# Fitting a minibinder to barrier-to-autointegration factor-like protein

The surface this binder covers is a patch of helices and flanking loops, with leucines and aromatic rings bordered by polar groups. It belongs to barrier-to-autointegration factor-like protein from Heterocephalus glaber.

Target sequence: MVTLGGPGGTKDMEPMSPGLRAFLSEPMGEKDVCWVDGVSRELAVNLVAKGFSKAYILLGQFLLMHKDEDEFQKWLIDCCGATECEARRSTTCLKEWCTCFL

Starting binder, 91 residues: SERQFIRRIIDQFEDELEEIVDDLDEVSKEERRRAFRRIFKQLKKRITEKKAFLFRAVIDAFKSNLDQVGDDPEERKKLLEQLKDELLEIA

Binder helix 3 lies across the patch, with helix 4 touching near the target's Leu63, Leu64 and His66. Every structure and outcome here is predicted, and none is measured. Each variant swaps binder residues in the incumbent, the best design so far, and is compared with it.

## 1. R56G/N65Y/L83E/E86M

Is R56G/N65Y/L83E/E86M deleterious to predicted binding? Yes. Glycine gives up Arg56's salt bridge to target Glu30 and hydrogen bond to target Tyr56. Tyr65 trades a hydrogen bond to target Gln61 for packing that extends to Met65 and Trp75. The lost polar contacts may outweigh that packing, and the starting design stays.

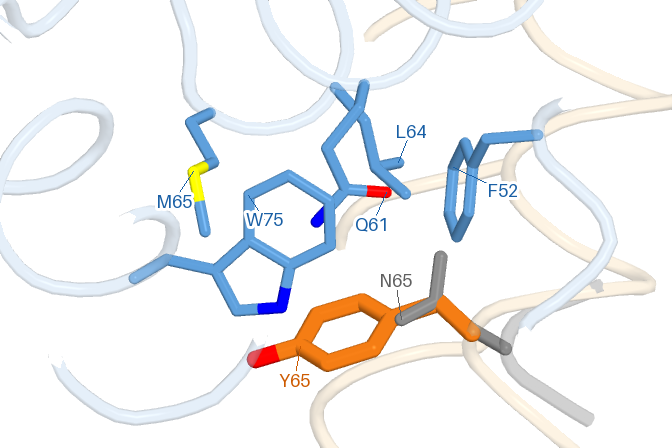
N65Y beside target Gln61, Met65 and Trp75, with the old side chain gray, the new one orange and target residues blue. In every panel, a dashed line is a polar contact in that particular model; the text goes by what most predictions agree on, which may be fewer bonds.

## 2. R33K/S64A/N65S/Q82R

Does R33K/S64A/N65S/Q82R improve modelled binding? No, it is roughly neutral, and is not kept. Ala64 cannot hydrogen-bond to the target's Gly51 backbone, while Ser65 preserves the bond to target Gln61 and Arg82 gains a salt bridge to target Glu71. Loss and gain may cancel.

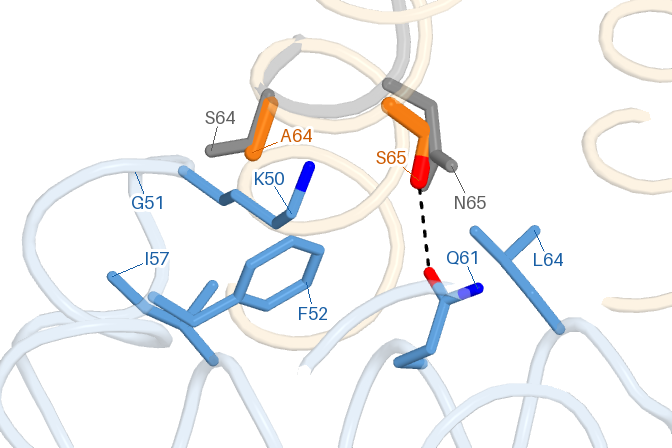
S64A/N65S with target Gly51, Phe52 and Gln61.

## 3. F53Y/Q68Y

Does F53Y/Q68Y leave predicted affinity unchanged? No, it increases, making this the incumbent. Both tyrosines hydrogen-bond to the target's backbone, Tyr53 at Gly29 and Tyr68 at Ala49. Tyr53, however, gives up packing against target Met28, Leu59 and Trp97. Either swap could account for the gain.

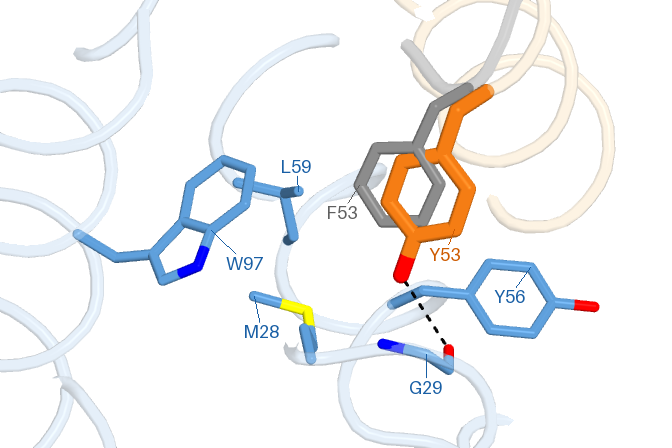
F53Y among target Met28, Gly29, Tyr56 and Trp97.

## 4. R33E/Y53F/Q82R/L83F

Would you expect R33E/Y53F/Q82R/L83F to help the binder engage? Yes, it is predicted to help, and all four swaps carry forward. Phe53 recovers target Met28 and Trp97, and Arg82 pairs with target Glu71; both plausibly contribute. Phe83 only grazes target Leu64, and Glu33 makes no lasting contact.

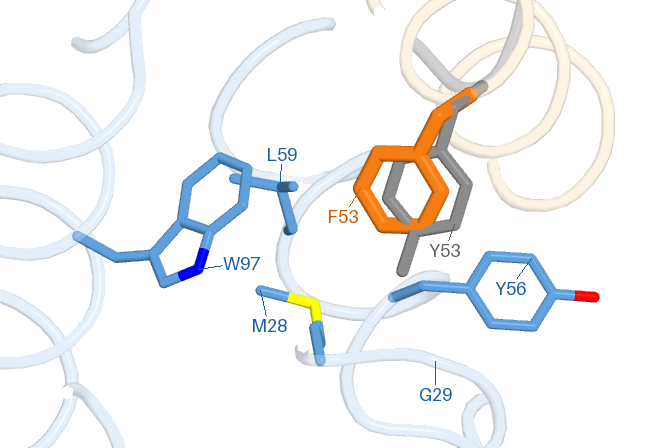
Y53F among target Met28, Tyr56, Leu59 and Trp97.

## 5. E31R/F40H

Does E31R/F40H make a weaker binder? Yes, by prediction, so it is dropped. Neither helix 2 position steadily touches the target before or after, so contacts do not explain this. Replacing a hydrophobic phenylalanine might disturb the binder's own fold.

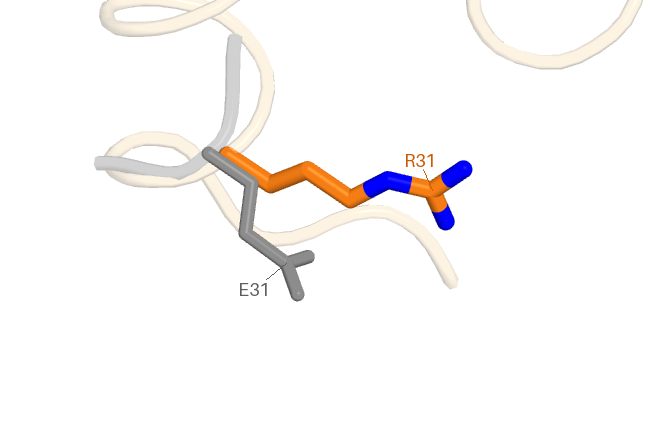
E31R, with no target residue near enough to draw.

## 6. V58A/S64A

Is V58A/S64A deleterious in the model? Yes, and the incumbent stands. Ala58 loses valine's packing against target Leu63, and Ala64 again forfeits the bond to target Gly51. Since S64A was part of a neutral variant, suspicion falls on the shortened side chain at 58, though that variant had other swaps that could compensate.

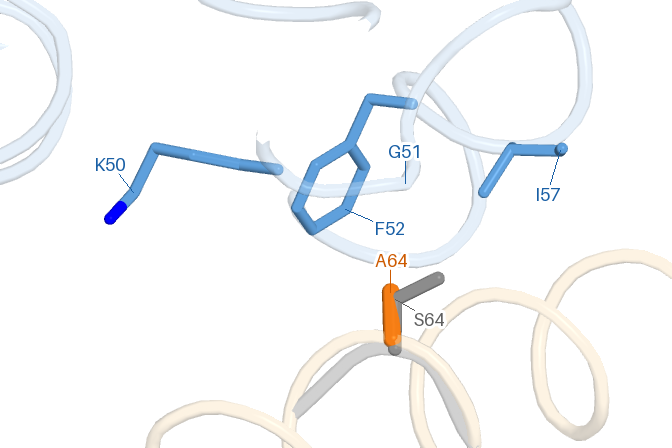
S64A beside target Gly51 and Phe52.

## 7. A61E/L79I

Does A61E/L79I improve predicted binding? No, it makes it far worse, with no reliable complex emerging. In the incumbent, Ala61 sits against target Gly60 and Gln61, whereas Leu79 merely brushes target Leu64. A long, charged glutamate probably cannot fit where the helices approach so closely.

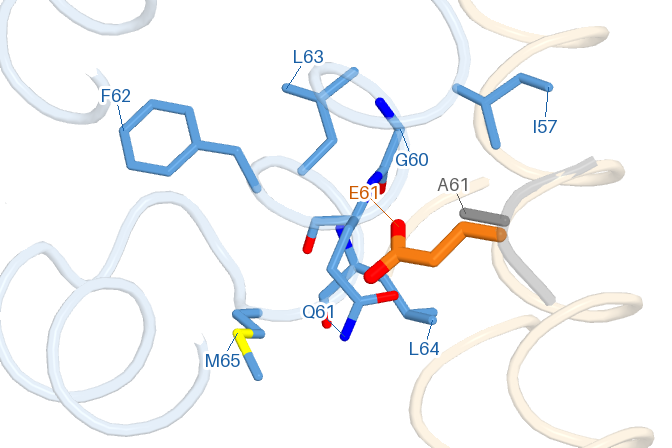
A61E laid onto the earlier design's pose, near target Gly60 and Gln61.

## 8. A57L/Y68I

Does A57L/Y68I leave computed affinity intact? No, it drops, and neither swap is kept. Leu57 adds contacts with target Leu59 and Leu63, but the binder's Phe53 and Arg56 stop packing on target Tyr56. Ile68 still touches target Lys50. Extra bulk at 57 may wedge its neighbors away.

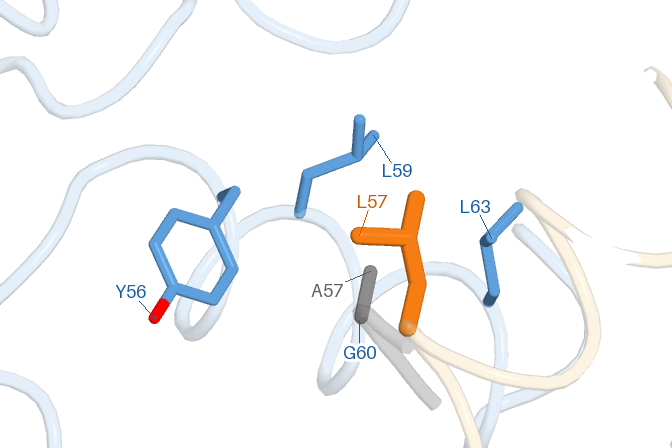
A57L against target Tyr56, Leu59 and Leu63.

## 9. F53Y/R56I

Would you expect F53Y/R56I to help engagement? No, predicted engagement seems unaffected, so the incumbent stays. Tyr53 again exchanges packing for a hydrogen bond to target Gly29. Ile56 loses arginine's polar contacts but still rests on target Tyr56. The salt bridge to target Glu30 therefore looks dispensable, at least alongside Tyr53.

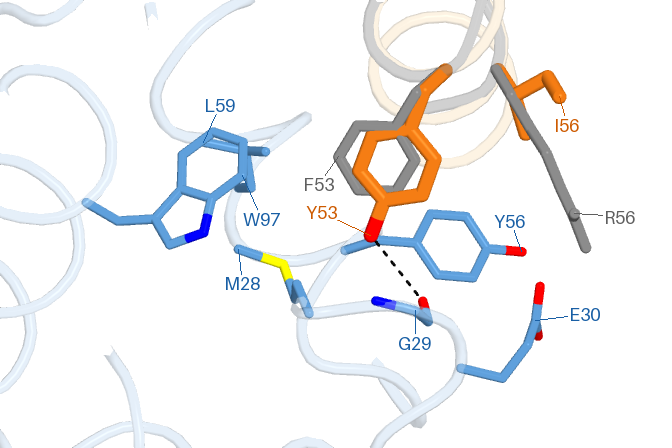
F53Y/R56I with target Gly29, Glu30 and Tyr56.

## 10. E86V/E89N

Does E86V/E89N weaken modelled binding? No, it strengthens it, and this becomes the incumbent. Val86 surrenders glutamate's hydrogen bond to target His66 but packs against Leu63, Leu64 and His66, and the binder's Arg82 settles onto the latter two. Position 89 has no steady contact either way. A compact hydrophobic group likely suits these leucines better than a carboxylate.

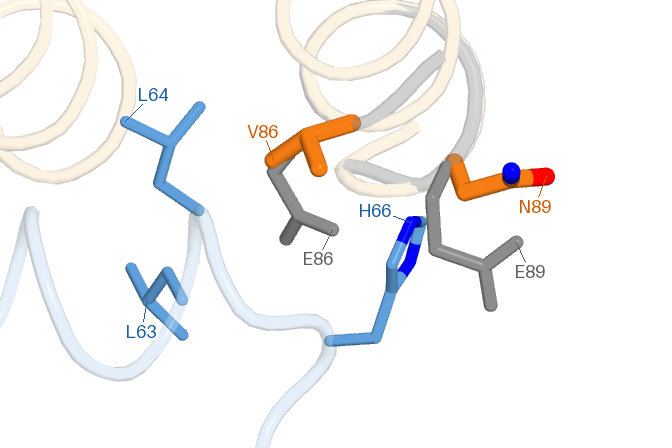
E86V/E89N with target Leu63, Leu64 and His66.

## 11. R56F/A57E/R82K/V86I

Is R56F/A57E/R82K/V86I deleterious to predicted binding? Yes, severely: the variant cannot be placed with confidence. R82K and V86I are conservative, while R56F removes the charge that paired with target Glu30. A57E is a likely culprit, putting a carboxylate where a methyl group met target Tyr56.

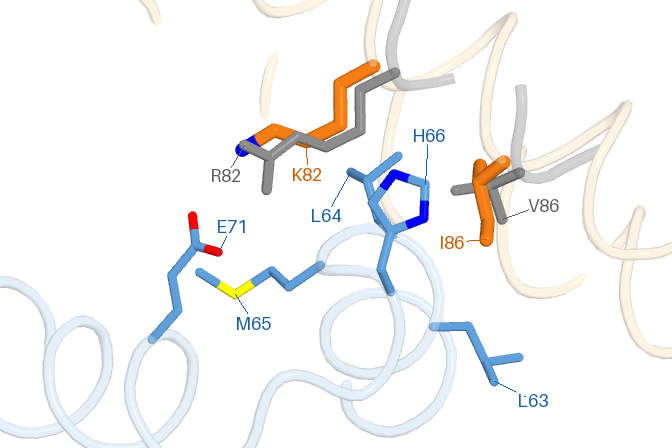
V86I/R82K near target Leu63, Leu64, His66 and Glu71.

## 12. F53H/A57E/D60A/R82I

Does F53H/A57E/D60A/R82I improve computed binding? No, it is far worse, again without a dependable pose. Ala60 cannot supply aspartate's hydrogen bond to target Tyr56, Ile82 cannot pair with target Glu71, and His53 brings polarity to a hydrophobic site. A57E recurs, but never alone, so blame remains uncertain.

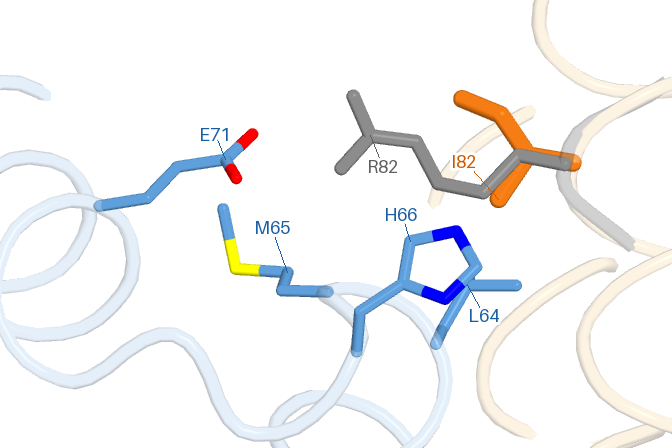
R82I laid onto the earlier design's pose, near target Leu64, His66 and Glu71.

## 13. K44R/Y68N

Does K44R/Y68N leave predicted affinity intact? Yes, it is about the same, and the incumbent remains. Position 44 stays off the interface. Asn68 replaces tyrosine's packing and its bond to target Ala49 with a hydrogen bond to the target's Lys50 backbone, suggesting that a ring is optional here.

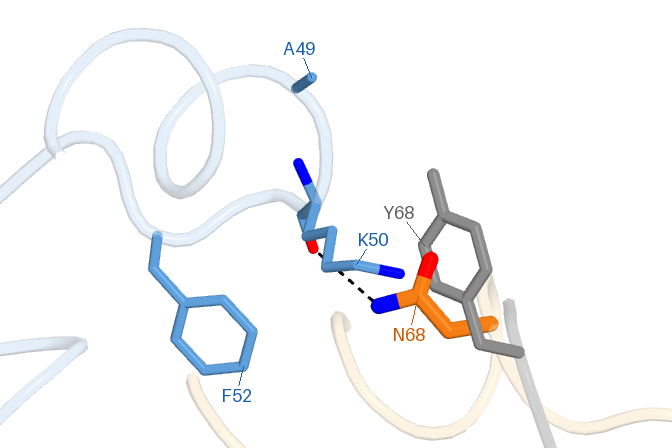
Y68N beside target Ala49, Lys50 and Phe52.

## 14. F53L/F83M

Would you expect F53L/F83M to help the binder engage? No, it is predicted to hinder, and is discarded. Phe53 spans target Met28, Tyr56, Leu59 and Trp97, whereas Leu53 reaches only Trp97. Met83 also loosens from target Leu64. Both sites may be better filled by a broad, flat ring.

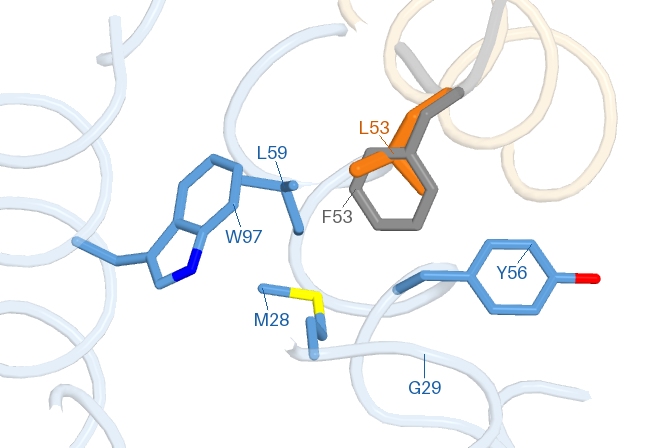
F53L among target Met28, Tyr56, Leu59 and Trp97.

## 15. R56M/A57P

Does R56M/A57P make a weaker binder? Yes, in the model, so the incumbent holds. Both new residues touch target Tyr56, but arginine's polar contacts vanish and the binder's Phe53 leaves target Met28 and Tyr56. Isoleucine at 56 was tolerated, so proline is the stronger suspect: lacking a backbone NH, it may distort helix 3.

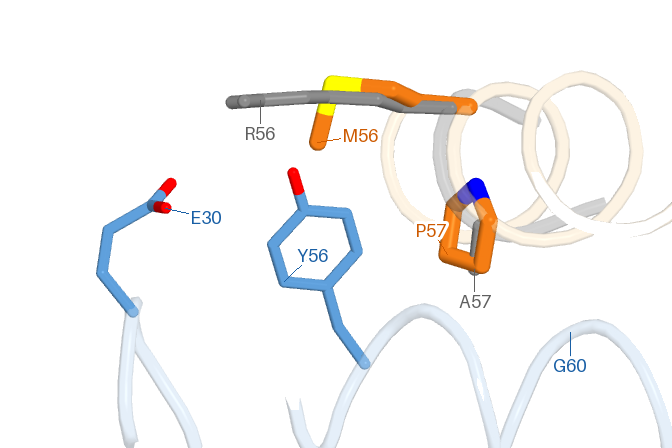
A57P/R56M near target Glu30, Tyr56 and Gly60.

## 16. L54N/A57V/R82E/F83L

Is L54N/A57V/R82E/F83L deleterious to modelled binding? Yes, strongly. Asn54 abandons leucine's contacts with target Trp97 and Leu102, and with Val57 present, the binder's Phe53 again slips off target Met28 and Tyr56. Glu82 hydrogen-bonds to target His66 but loses the salt bridge to Glu71, whose charge it now shares. Damage to both helices' contacts probably adds up.

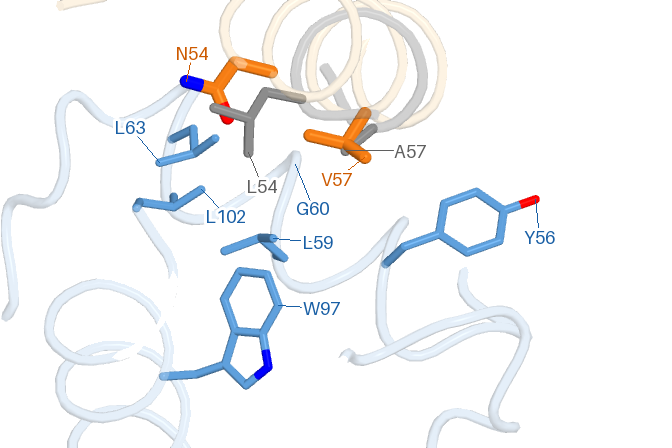
A57V/L54N with target Tyr56, Gly60, Trp97 and Leu102.

## 17. F53Y/V58I/Y68E/F83Y

Does F53Y/V58I/Y68E/F83Y improve predicted binding? No, it makes it much worse. Tyr53 makes its familiar trade, Ile58 retains target Leu63, and Glu68 exchanges a backbone hydrogen bond for a salt bridge to target Lys50. Tyr83 scarcely reaches target Leu64, and the binder's Arg82 leaves target His66. These modest shifts do not readily explain so large a fall.

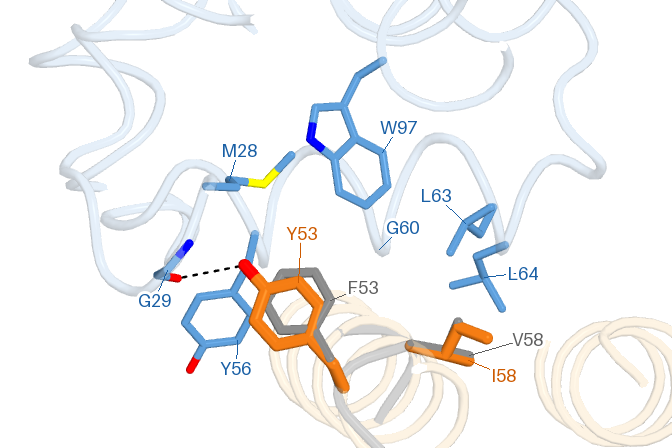
F53Y/V58I with target Gly29, Tyr56 and Leu63.

## 18. R56F/V58M/F62W/Y68Q

Does R56F/V58M/F62W/Y68Q leave computed affinity intact? No, it drops sharply. Phe56 keeps only packing on target Tyr56, while Gln68 bonds to the target's Lys50 backbone. Met58 reaches target Leu63 and Leu64, yet the binder's Val86 loses Leu63 and its Leu54 loses target Trp97. Added bulk at 58 and 62 may push other contacts apart.

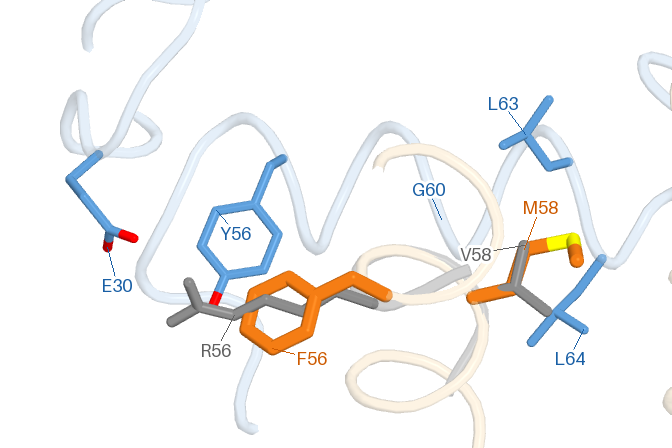
V58M/R56F with target Glu30, Tyr56, Leu63 and Leu64.

## What this target wants

The best design is variant 10, carrying R33E/Q68Y/Q82R/L83F/E86V/E89N. It is predicted to bind far better than the start, with a confidently modelled interface.

Final sequence: SERQFIRRIIDQFEDELEEIVDDLDEVSKEERERAFRRIFKQLKKRITEKKAFLFRAVIDAFKSNLDYVGDDPEERKKLLERFKDVLLNIA

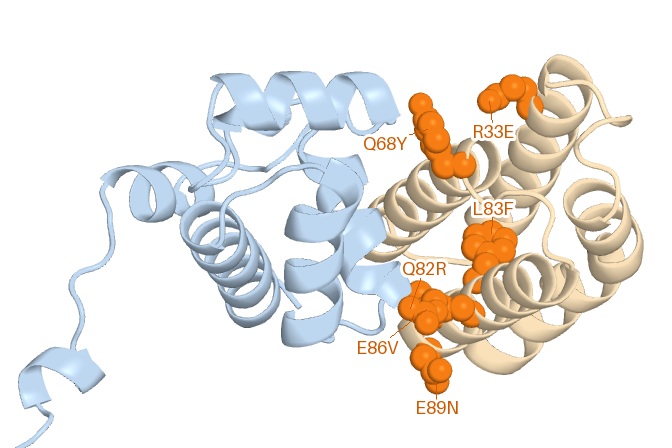
The final complex, target pale blue and binder pale orange, with side chains that differ from the start as orange spheres.

Because swaps came in groups, each preference is an inference. On binder helix 3, the predictions favor an aromatic ring at 53, with phenylalanine covering target Met28, Tyr56, Leu59 and Trp97. They favor leucine at 54, valine at 58, and tiny alanines at 57 and 61, where the two proteins lie close. Arg56, Asp60, Ser64 and Asn65 supply polar contacts, although 56, 64 and 65 all changed in neutral variants. At 68, tyrosine or asparagine can reach the target's backbone.

On helix 4, the predictions favor Arg82 opposite target Glu71, with hydrophobic Phe83 and Val86 against the target's Leu63 and Leu64 patch. They argue against bulk, charge or proline at 57, glutamate at 61, a polar residue at 54, resizing Val58, and reversing the charge at 82.